Nanobody mutants against a fungal stress-response A/B barrel protein

A glutamate on a helix lay at the centre of the site on this target, a stress-response A/B barrel domain-containing protein from Sordariomycetes. Structures were modelled, and every gain, loss or tie in binding came from computation rather than measurement.

Target: MSSRLIHRVTMFKVQGADNQAQLLAAYDKLAKEQKRHGKPYIAYLCAGRSNREDPRNKGYTLVAHTKFRTMEDMRFYDNECEAHQELKALVKGLGVEAPLTVYFDGTPIVDLTHA

Starting nanobody: QVQLQESGGGLVQAGGSLRLSCAASERIENFKIMGWFRQGPGKEREFAAAIFRRLGLTYYADSVKGRFTISRDNDKNTVYLQMNSLKPDDTAVYYCAANKKVRAFSSEYAPEYDYWGQGTQVTVSS

Folding the sequences together gives this model.
Amino acid sequence: MSSRLIHRVTMFKVQGADNQAQLLAAYDKLAKEQKRHGKPYIAYLCAGRSNREDPRNKGYTLVAHTKFRTMEDMRFYDNECEAHQELKALVKGLGVEAPLTVYFDGTPIVDLTHA
Amino acid sequence: QVQLQESGGGLVQAGGSLRLSCAASERIENFKIMGWFRQGPGKEREFAAAIFRRLGLTYYADSVKGRFTISRDNDKNTVYLQMNSLKPDDTAVYYCAANKKVRAFSSEYAPEYDYWGQGTQVTVSS
């Protein structure tokens, strides 16, 4: 059994503090309501605003980092998870252009938070 | 067969308030999204508000944002549209709509909604 997780980072160009607050609140609700077969399945979820003063941010204002135990869980997140579908509809309603999403699997090389 | 029944329409002075209700013939938890559309005289039907089942997130058209509030009450099997600060331009037939699916266009796009009420008239006099 592998200890590797599937990491997923989604970055958004959400303009305006109120819109950013709405999306962050939606991620908080997602964390509470996400279920597969009646059980939570997202192994990690963190969302936050990017630092506005960092000149490298390329206009991205908000970032979500999720981790999944399996590719099947991430596919469920993309295609079937009702909570995530509602969050995606909110993102579209906020006028966010195509977010940048990447994913990868891997084992932590350094992890001082769980050692 | 799914039936949606609106009520609460009527005549109101500008600046006034109305609350529309939409009762469903089955549990409203069966619908992933419920919403309100409106059609003013000589105009096309337009989106007003929607509420999603799982997270309870709401979405509003710019023309009503800040004045209208959509909510749902699962115990009463009803979705509401609270309309405050009404303007003559809000005069329309208001339709309740619902769908058991969520797609990329689901909140604002009338053809994505499978179930519709008959409409209730709201008239705002100046």

That glutamate, target E86, met the nanobody's CDR2 loop. Positions run sequentially along each chain, without antibody numbering. Mutations were always in the binder, and the residues they touched were the target's. Each mutant was built on and compared with the best design so far, the incumbent.

1. I to V at position 33 (CDR1) came with V to I at position 102 (CDR3). I33 had no steady contact, and V102 grazed Q85. The prediction was a probable wash, and the incumbent stayed. I102 packed on Q85 and E86, but its extra methyl group apparently added little against these polar residues.

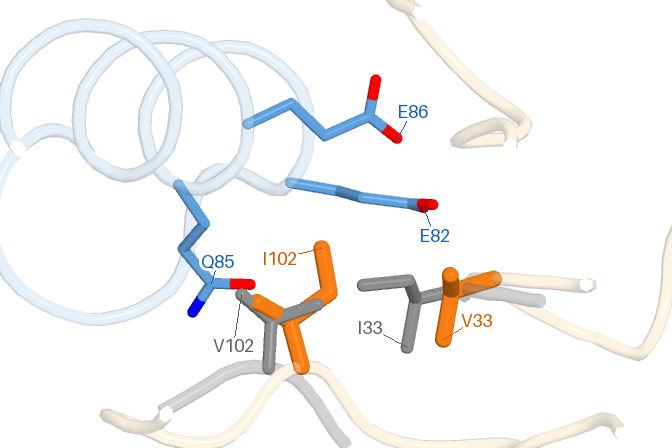
V to I at position 102 and I to V at position 33 near target E82, Q85 and E86, with old side chains gray, new ones orange and target residues blue. Only one of the repeated predictions is pictured each time, with dashes for its possible hydrogen bonds; the description keeps to bonds found in a majority of the models.

2. CDR2 took F to Y at position 52 and L to V at position 55. F52 had packed on E86 and A89, and L55 on K29, E33, A83 and E86. The predicted grip was far looser. No reliable pose emerged, so neither the added hydroxyl nor the shortened side chain could be singled out.

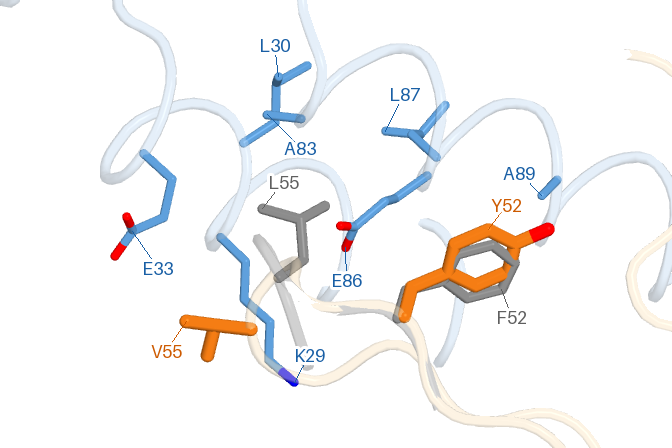
L to V at position 55 and F to Y at position 52, overlaid on the incumbent's pose near target K29, E33, E86 and A89.

3. F to N at position 52 was paired with F to W at position 105 (CDR3). The old rings lay against E86 and A89, and against K92, respectively. The modelled interface was much less stable, with no dependable placement. Asparagine may have offered too little packing surface, or tryptophan too much bulk.

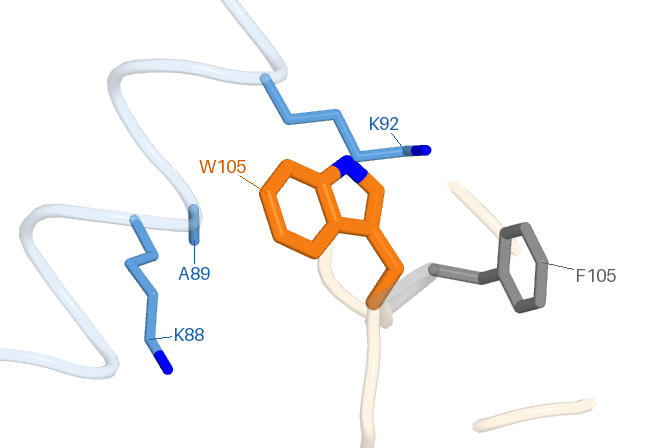
F to W at position 105, overlaid on the incumbent's pose near target K88, A89 and K92.

4. This mutant carried K to Y at position 32 (CDR1) and Y to F at position 109 (CDR3). K32 had packed on E82, while Y109 lacked steady contact. The result was a probable improvement, and it became the incumbent. Y32 packed on E82 and Q85, F109 brushed A89, and CDR2 contacts rearranged. The broad tyrosine ring may have covered the helix better, though neither mutation was tested alone.

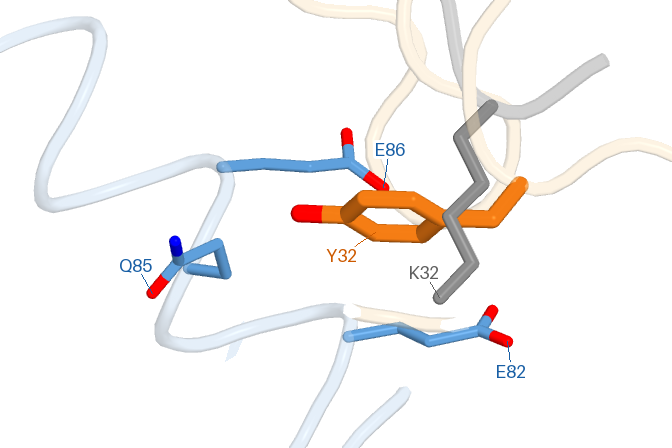
K to Y at position 32 beside target E82, Q85 and E86.

5. R to F at position 54 (CDR2) came with V to T at position 102. R54 had packed on E33, E82 and A83 and formed a salt bridge with E82, while V102 touched E80, E82 and Q85. The binder was expected to hold far more loosely. It found no trustworthy pose, leaving the cause unclear.

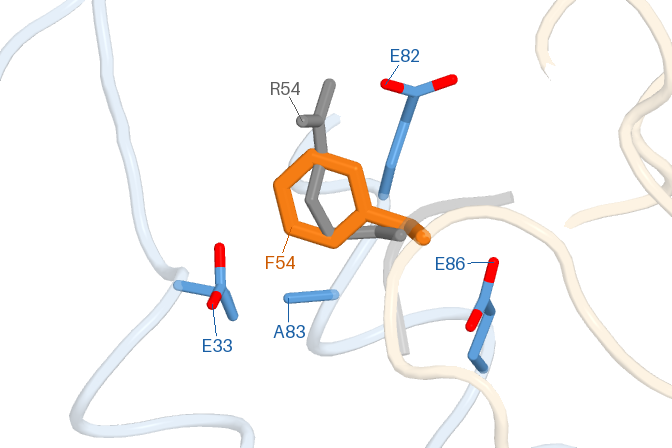
R to F at position 54 with target E33, E82, A83 and E86.

6. R to F at position 54 and V to T at position 102 were joined by E to K at position 112 (CDR3), where the glutamate had no steady contact. The interface was plausibly less stable than the incumbent's. F54 packed on E82, A83 and E86 without the salt bridge, T102 only grazed Q85, and K112 stayed off the target. Lost charge pairing might have cost something, but the contacts did not explain the milder setback than in mutant 5.

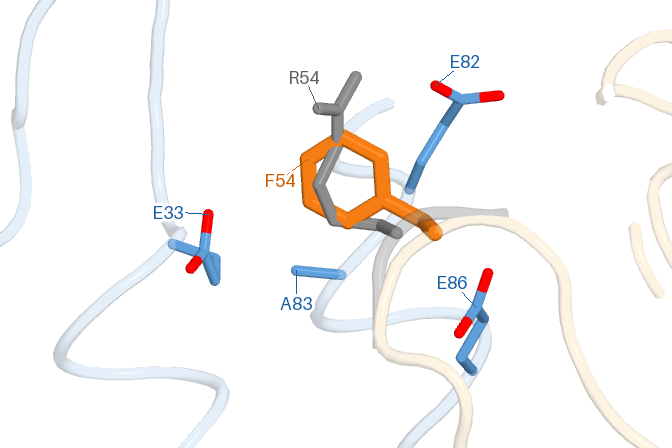
R to F at position 54 near target E33, E82, A83 and E86.

7. R to F at position 54 and V to T at position 102 came this time with Y to I at position 113 (CDR3), another residue without steady contact. This was a probable improvement, and all three were carried forward. The pose shifted, and binder Y32 hydrogen-bonded to the backbone of Q85 and E86. F54 and T102 made the same contacts as in mutant 6. Only I113 separated this design from mutant 5, and since it stayed off the target, it may have acted through loop shape.

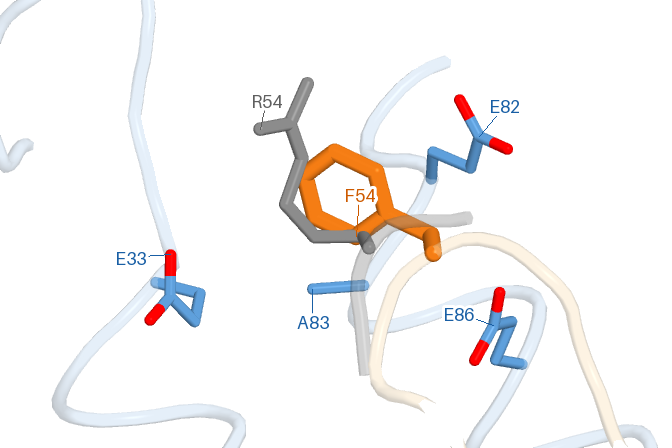
R to F at position 54 alongside target E33, E82, A83 and E86.

8. F to M at position 52 accompanied F to Y at position 54. F52 had covered E86, A89 and L90, and F54 had covered E82, A83 and E86. The computed hold was much weaker, with no convincing pose. Flexible methionine may have replaced a rigid ring poorly, or the hydroxyl may not have fitted.

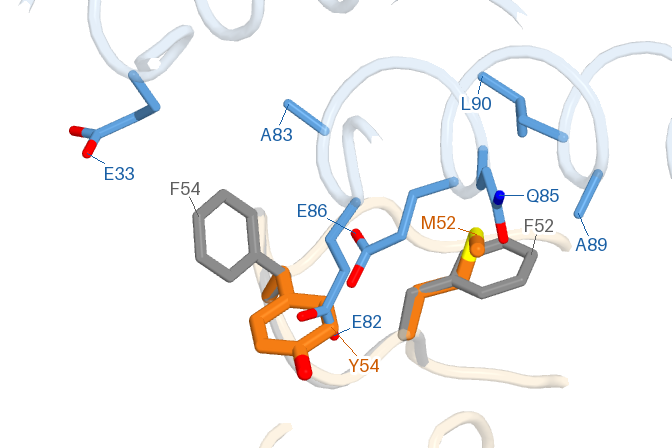
F to Y at position 54 and F to M at position 52, overlaid on the incumbent's pose near target E82, A83, E86 and L90.

9. The mutations were F to H at position 54, T to S at position 58 (CDR2) and T to A at position 102. F54 lay on E82, A83 and E86, T58 made a backbone hydrogen bond with Q22, and T102 skimmed Q85. Predicted stability fell sharply. Those contacts all survived, although binder Y32 left A89 and binder L57 left E86. Smaller side chains may have packed less snugly, but the contacts hardly explained so large a drop.

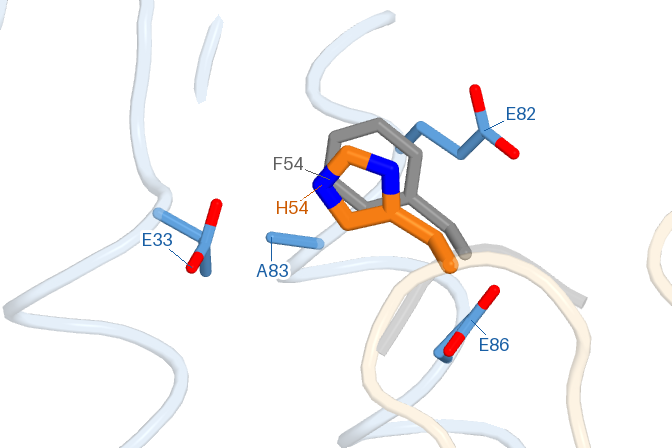
F to H at position 54 with target E33, E82, A83 and E86.

10. Y to F at position 32 came with L to P at position 55 and L to I at position 57 (CDR2). Y32 had hydrogen-bonded to the backbone of Q85 and E86, L55 made backbone bonds with K29 and E86, and L57 packed on A26, E86 and L90. The verdict was a probable severe impairment, without a reliable pose. Phenylalanine lacks a hydroxyl and proline a backbone NH, so lost hydrogen bonds were a possible cause.

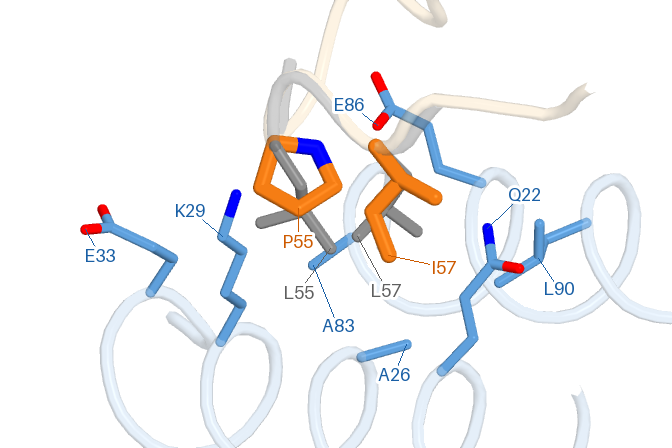
L to P at position 55 and L to I at position 57, overlaid on the incumbent's pose near target A26, K29, E86 and L90.

11. CDR2 received F to M at position 52, F to L at position 54 and L to E at position 55. All three old residues packed on E86, and L55 also on K29, E33 and A83. The expected grip was far looser, and no pose was credible. Both rings were gone, and the new glutamate might have been repelled by target E33 and E86.

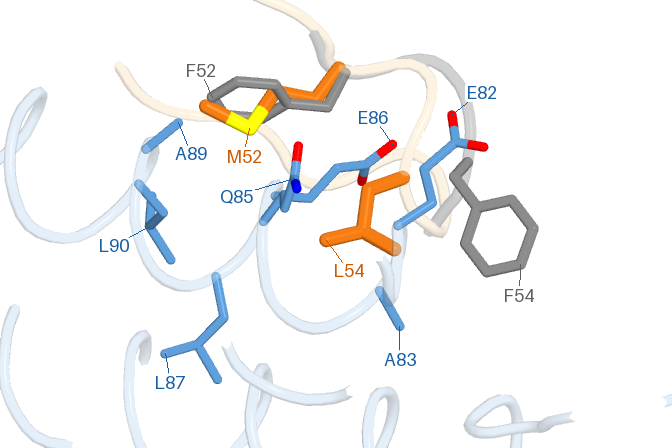
F to L at position 54 and F to M at position 52, overlaid on the incumbent's pose near target E82, A83, E86 and A89.

12. CDR3 took A to E at position 104 and E to K at position 112. A104 had packed on A89, and E112 had no steady contact. The modelled interface was far more stable, making this the incumbent. E104 formed a salt bridge with K92, and binder R103 gained one with E82 while packing on Q85 and E86. Binder Y32 lost its hydrogen bonds to the helix. Matching charges at two points probably helped, although K112, still off the target, may have contributed.

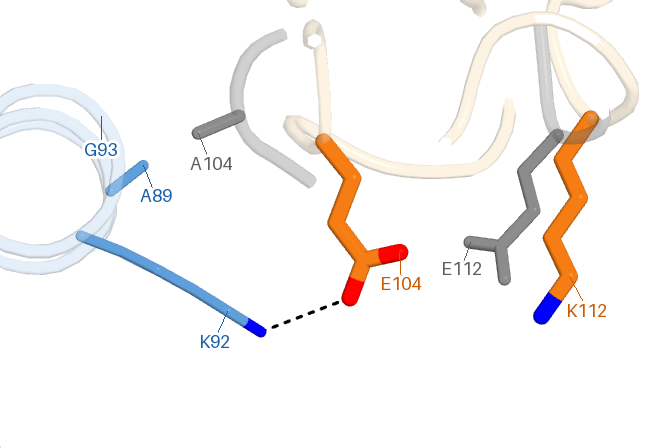
A to E at position 104 and E to K at position 112, with target A89, K92 and G93.

13. F to R at position 54 was paired with R to Y at position 103 (CDR3). F54 had packed on E82, A83 and E86, and R103 had bridged to E82. The outcome was a probable impairment. R54 kept that packing and gained a salt bridge with E33, while Y103 packed on Q85, E86 and A89 but lost the charge pair. The new bridge perhaps failed to repay the old one.

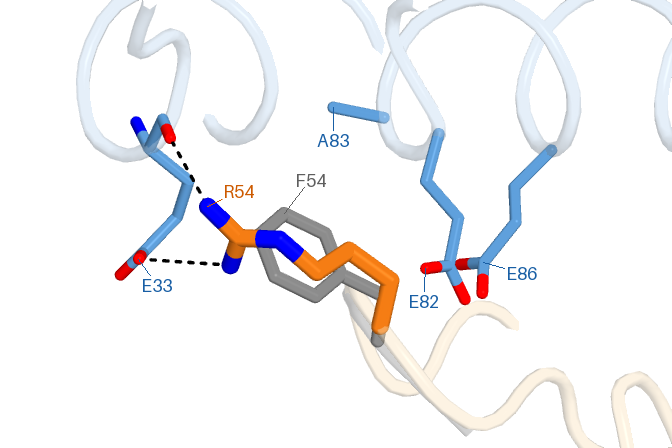
F to R at position 54 beside target E33, E82, A83 and E86.

14. F to N at position 52 came with L to Y at position 55. F52 had rested on E86, A89 and L90, and L55 on K29, E33 and A83. The binder was predicted to grip much more loosely and had no dependable pose. Shrinking one nonpolar side chain and enlarging the other may have spoiled the fit.

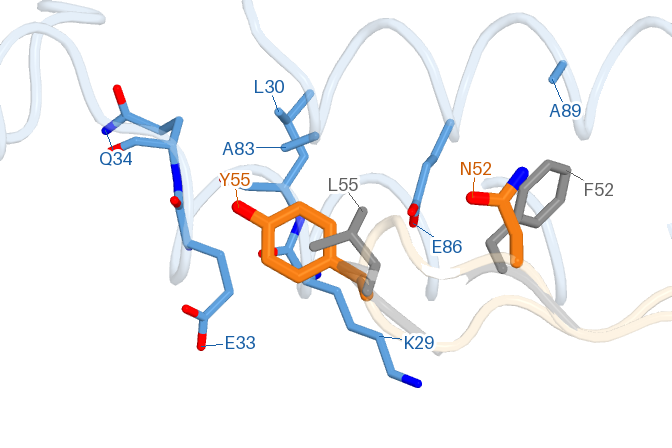
L to Y at position 55 and F to N at position 52, overlaid on the incumbent's pose near target K29, E33, E86 and A89.

15. This mutant combined R to M at position 53 (CDR2), F to R at position 54 and R to Q at position 103. Both old arginines had formed salt bridges with E82, on which F54 packed. The interface was plausibly far less stable, and its placement was uncertain. An arginine at position 54 apparently could not replace both of E82's partners.

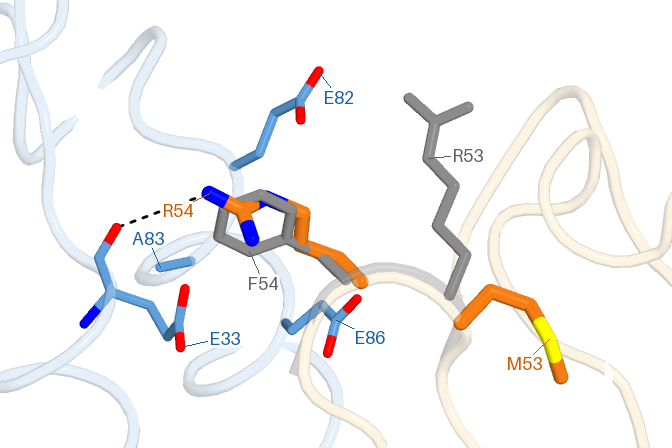
F to R at position 54 and R to M at position 53, with target E33, E82, A83 and E86.

16. CDR2 took L to F at position 55, L to T at position 57 and Y to R at position 59. L55 had packed on K29, E33 and A83, L57 on A26, E86 and L90, and Y59 on L90 and G93. The prediction was a large impairment. In a shifted pose, F55 reached A26, L30 and L87, T57 hydrogen-bonded to E86, and R59 had no steady contact. With binder F52 also leaving L90, lost nonpolar cover there may have outweighed the gains.

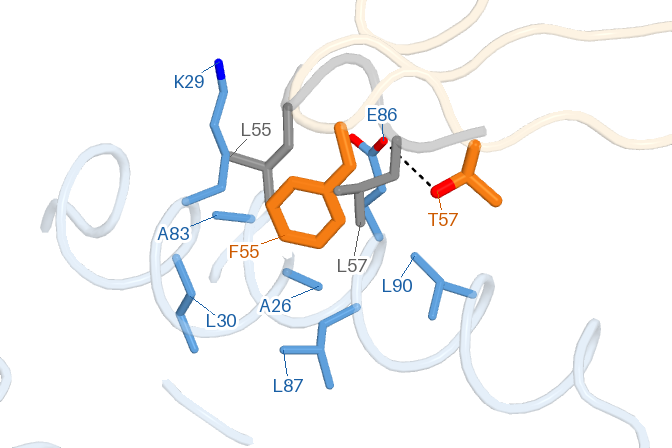
L to F at position 55 and L to T at position 57 near target A26, K29, L30, E86, L87 and L90.

17. The mutations were F to Y at position 52, F to E at position 54 and L to F at position 57. All three old residues touched E86, with F54 also on E82, and F52 and L57 on L90. The computed grip was far looser, with no reliable pose. A carboxylate beside target E82 and E86 was a likely liability, though added bulk could also have mattered.

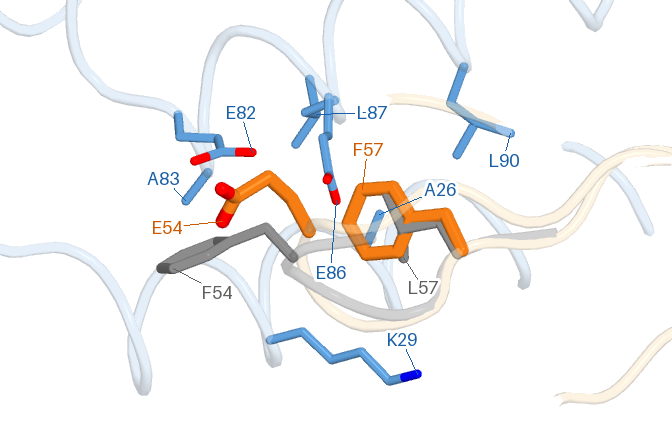
L to F at position 57 and F to E at position 54, overlaid on the incumbent's pose near target A26, E82, E86 and L90.

The best design was mutant 12, carrying Y32, F54, T102, E104, F109, K112 and I113. It had a confidently modelled interface and was predicted to bind far better than the start.

Final nanobody: QVQLQESGGGLVQAGGSLRLSCAASERIENFYIMGWFRQGPGKEREFAAAIFRFLGLTYYADSVKGRFTISRDNDKNTVYLQMNSLKPDDTAVYYCAANKKTREFSSEFAPKIDYWGQGTQVTVSS

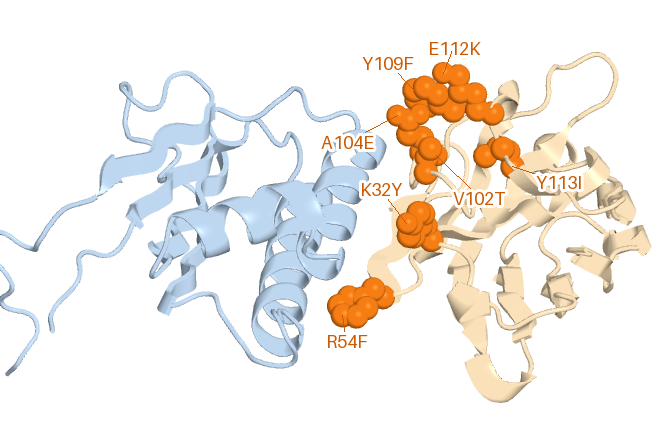
The final complex, with the target pale blue, the binder pale orange and side chains that differ from the start as orange spheres.

The predictions favored a largely nonpolar CDR2 around target E86, secured by backbone hydrogen bonds from binder positions 53 to 55. Binder F52, L57 and Y59 covered target L90, and L55 fitted among target K29, E33 and A83. Phenylalanine suited position 54, though its success depended on CDR3 residues away from the interface. Around this core, the models favored complementary charges: binder R53 and R103 for target E82, and binder E104 for target K92.

They disfavored acidic residues at binder positions 54 and 55, and removing the arginines that served target E82. Every mutant that replaced binder F52 or L55 fared far worse in prediction, so both looked worth keeping, although neither was ever mutated alone.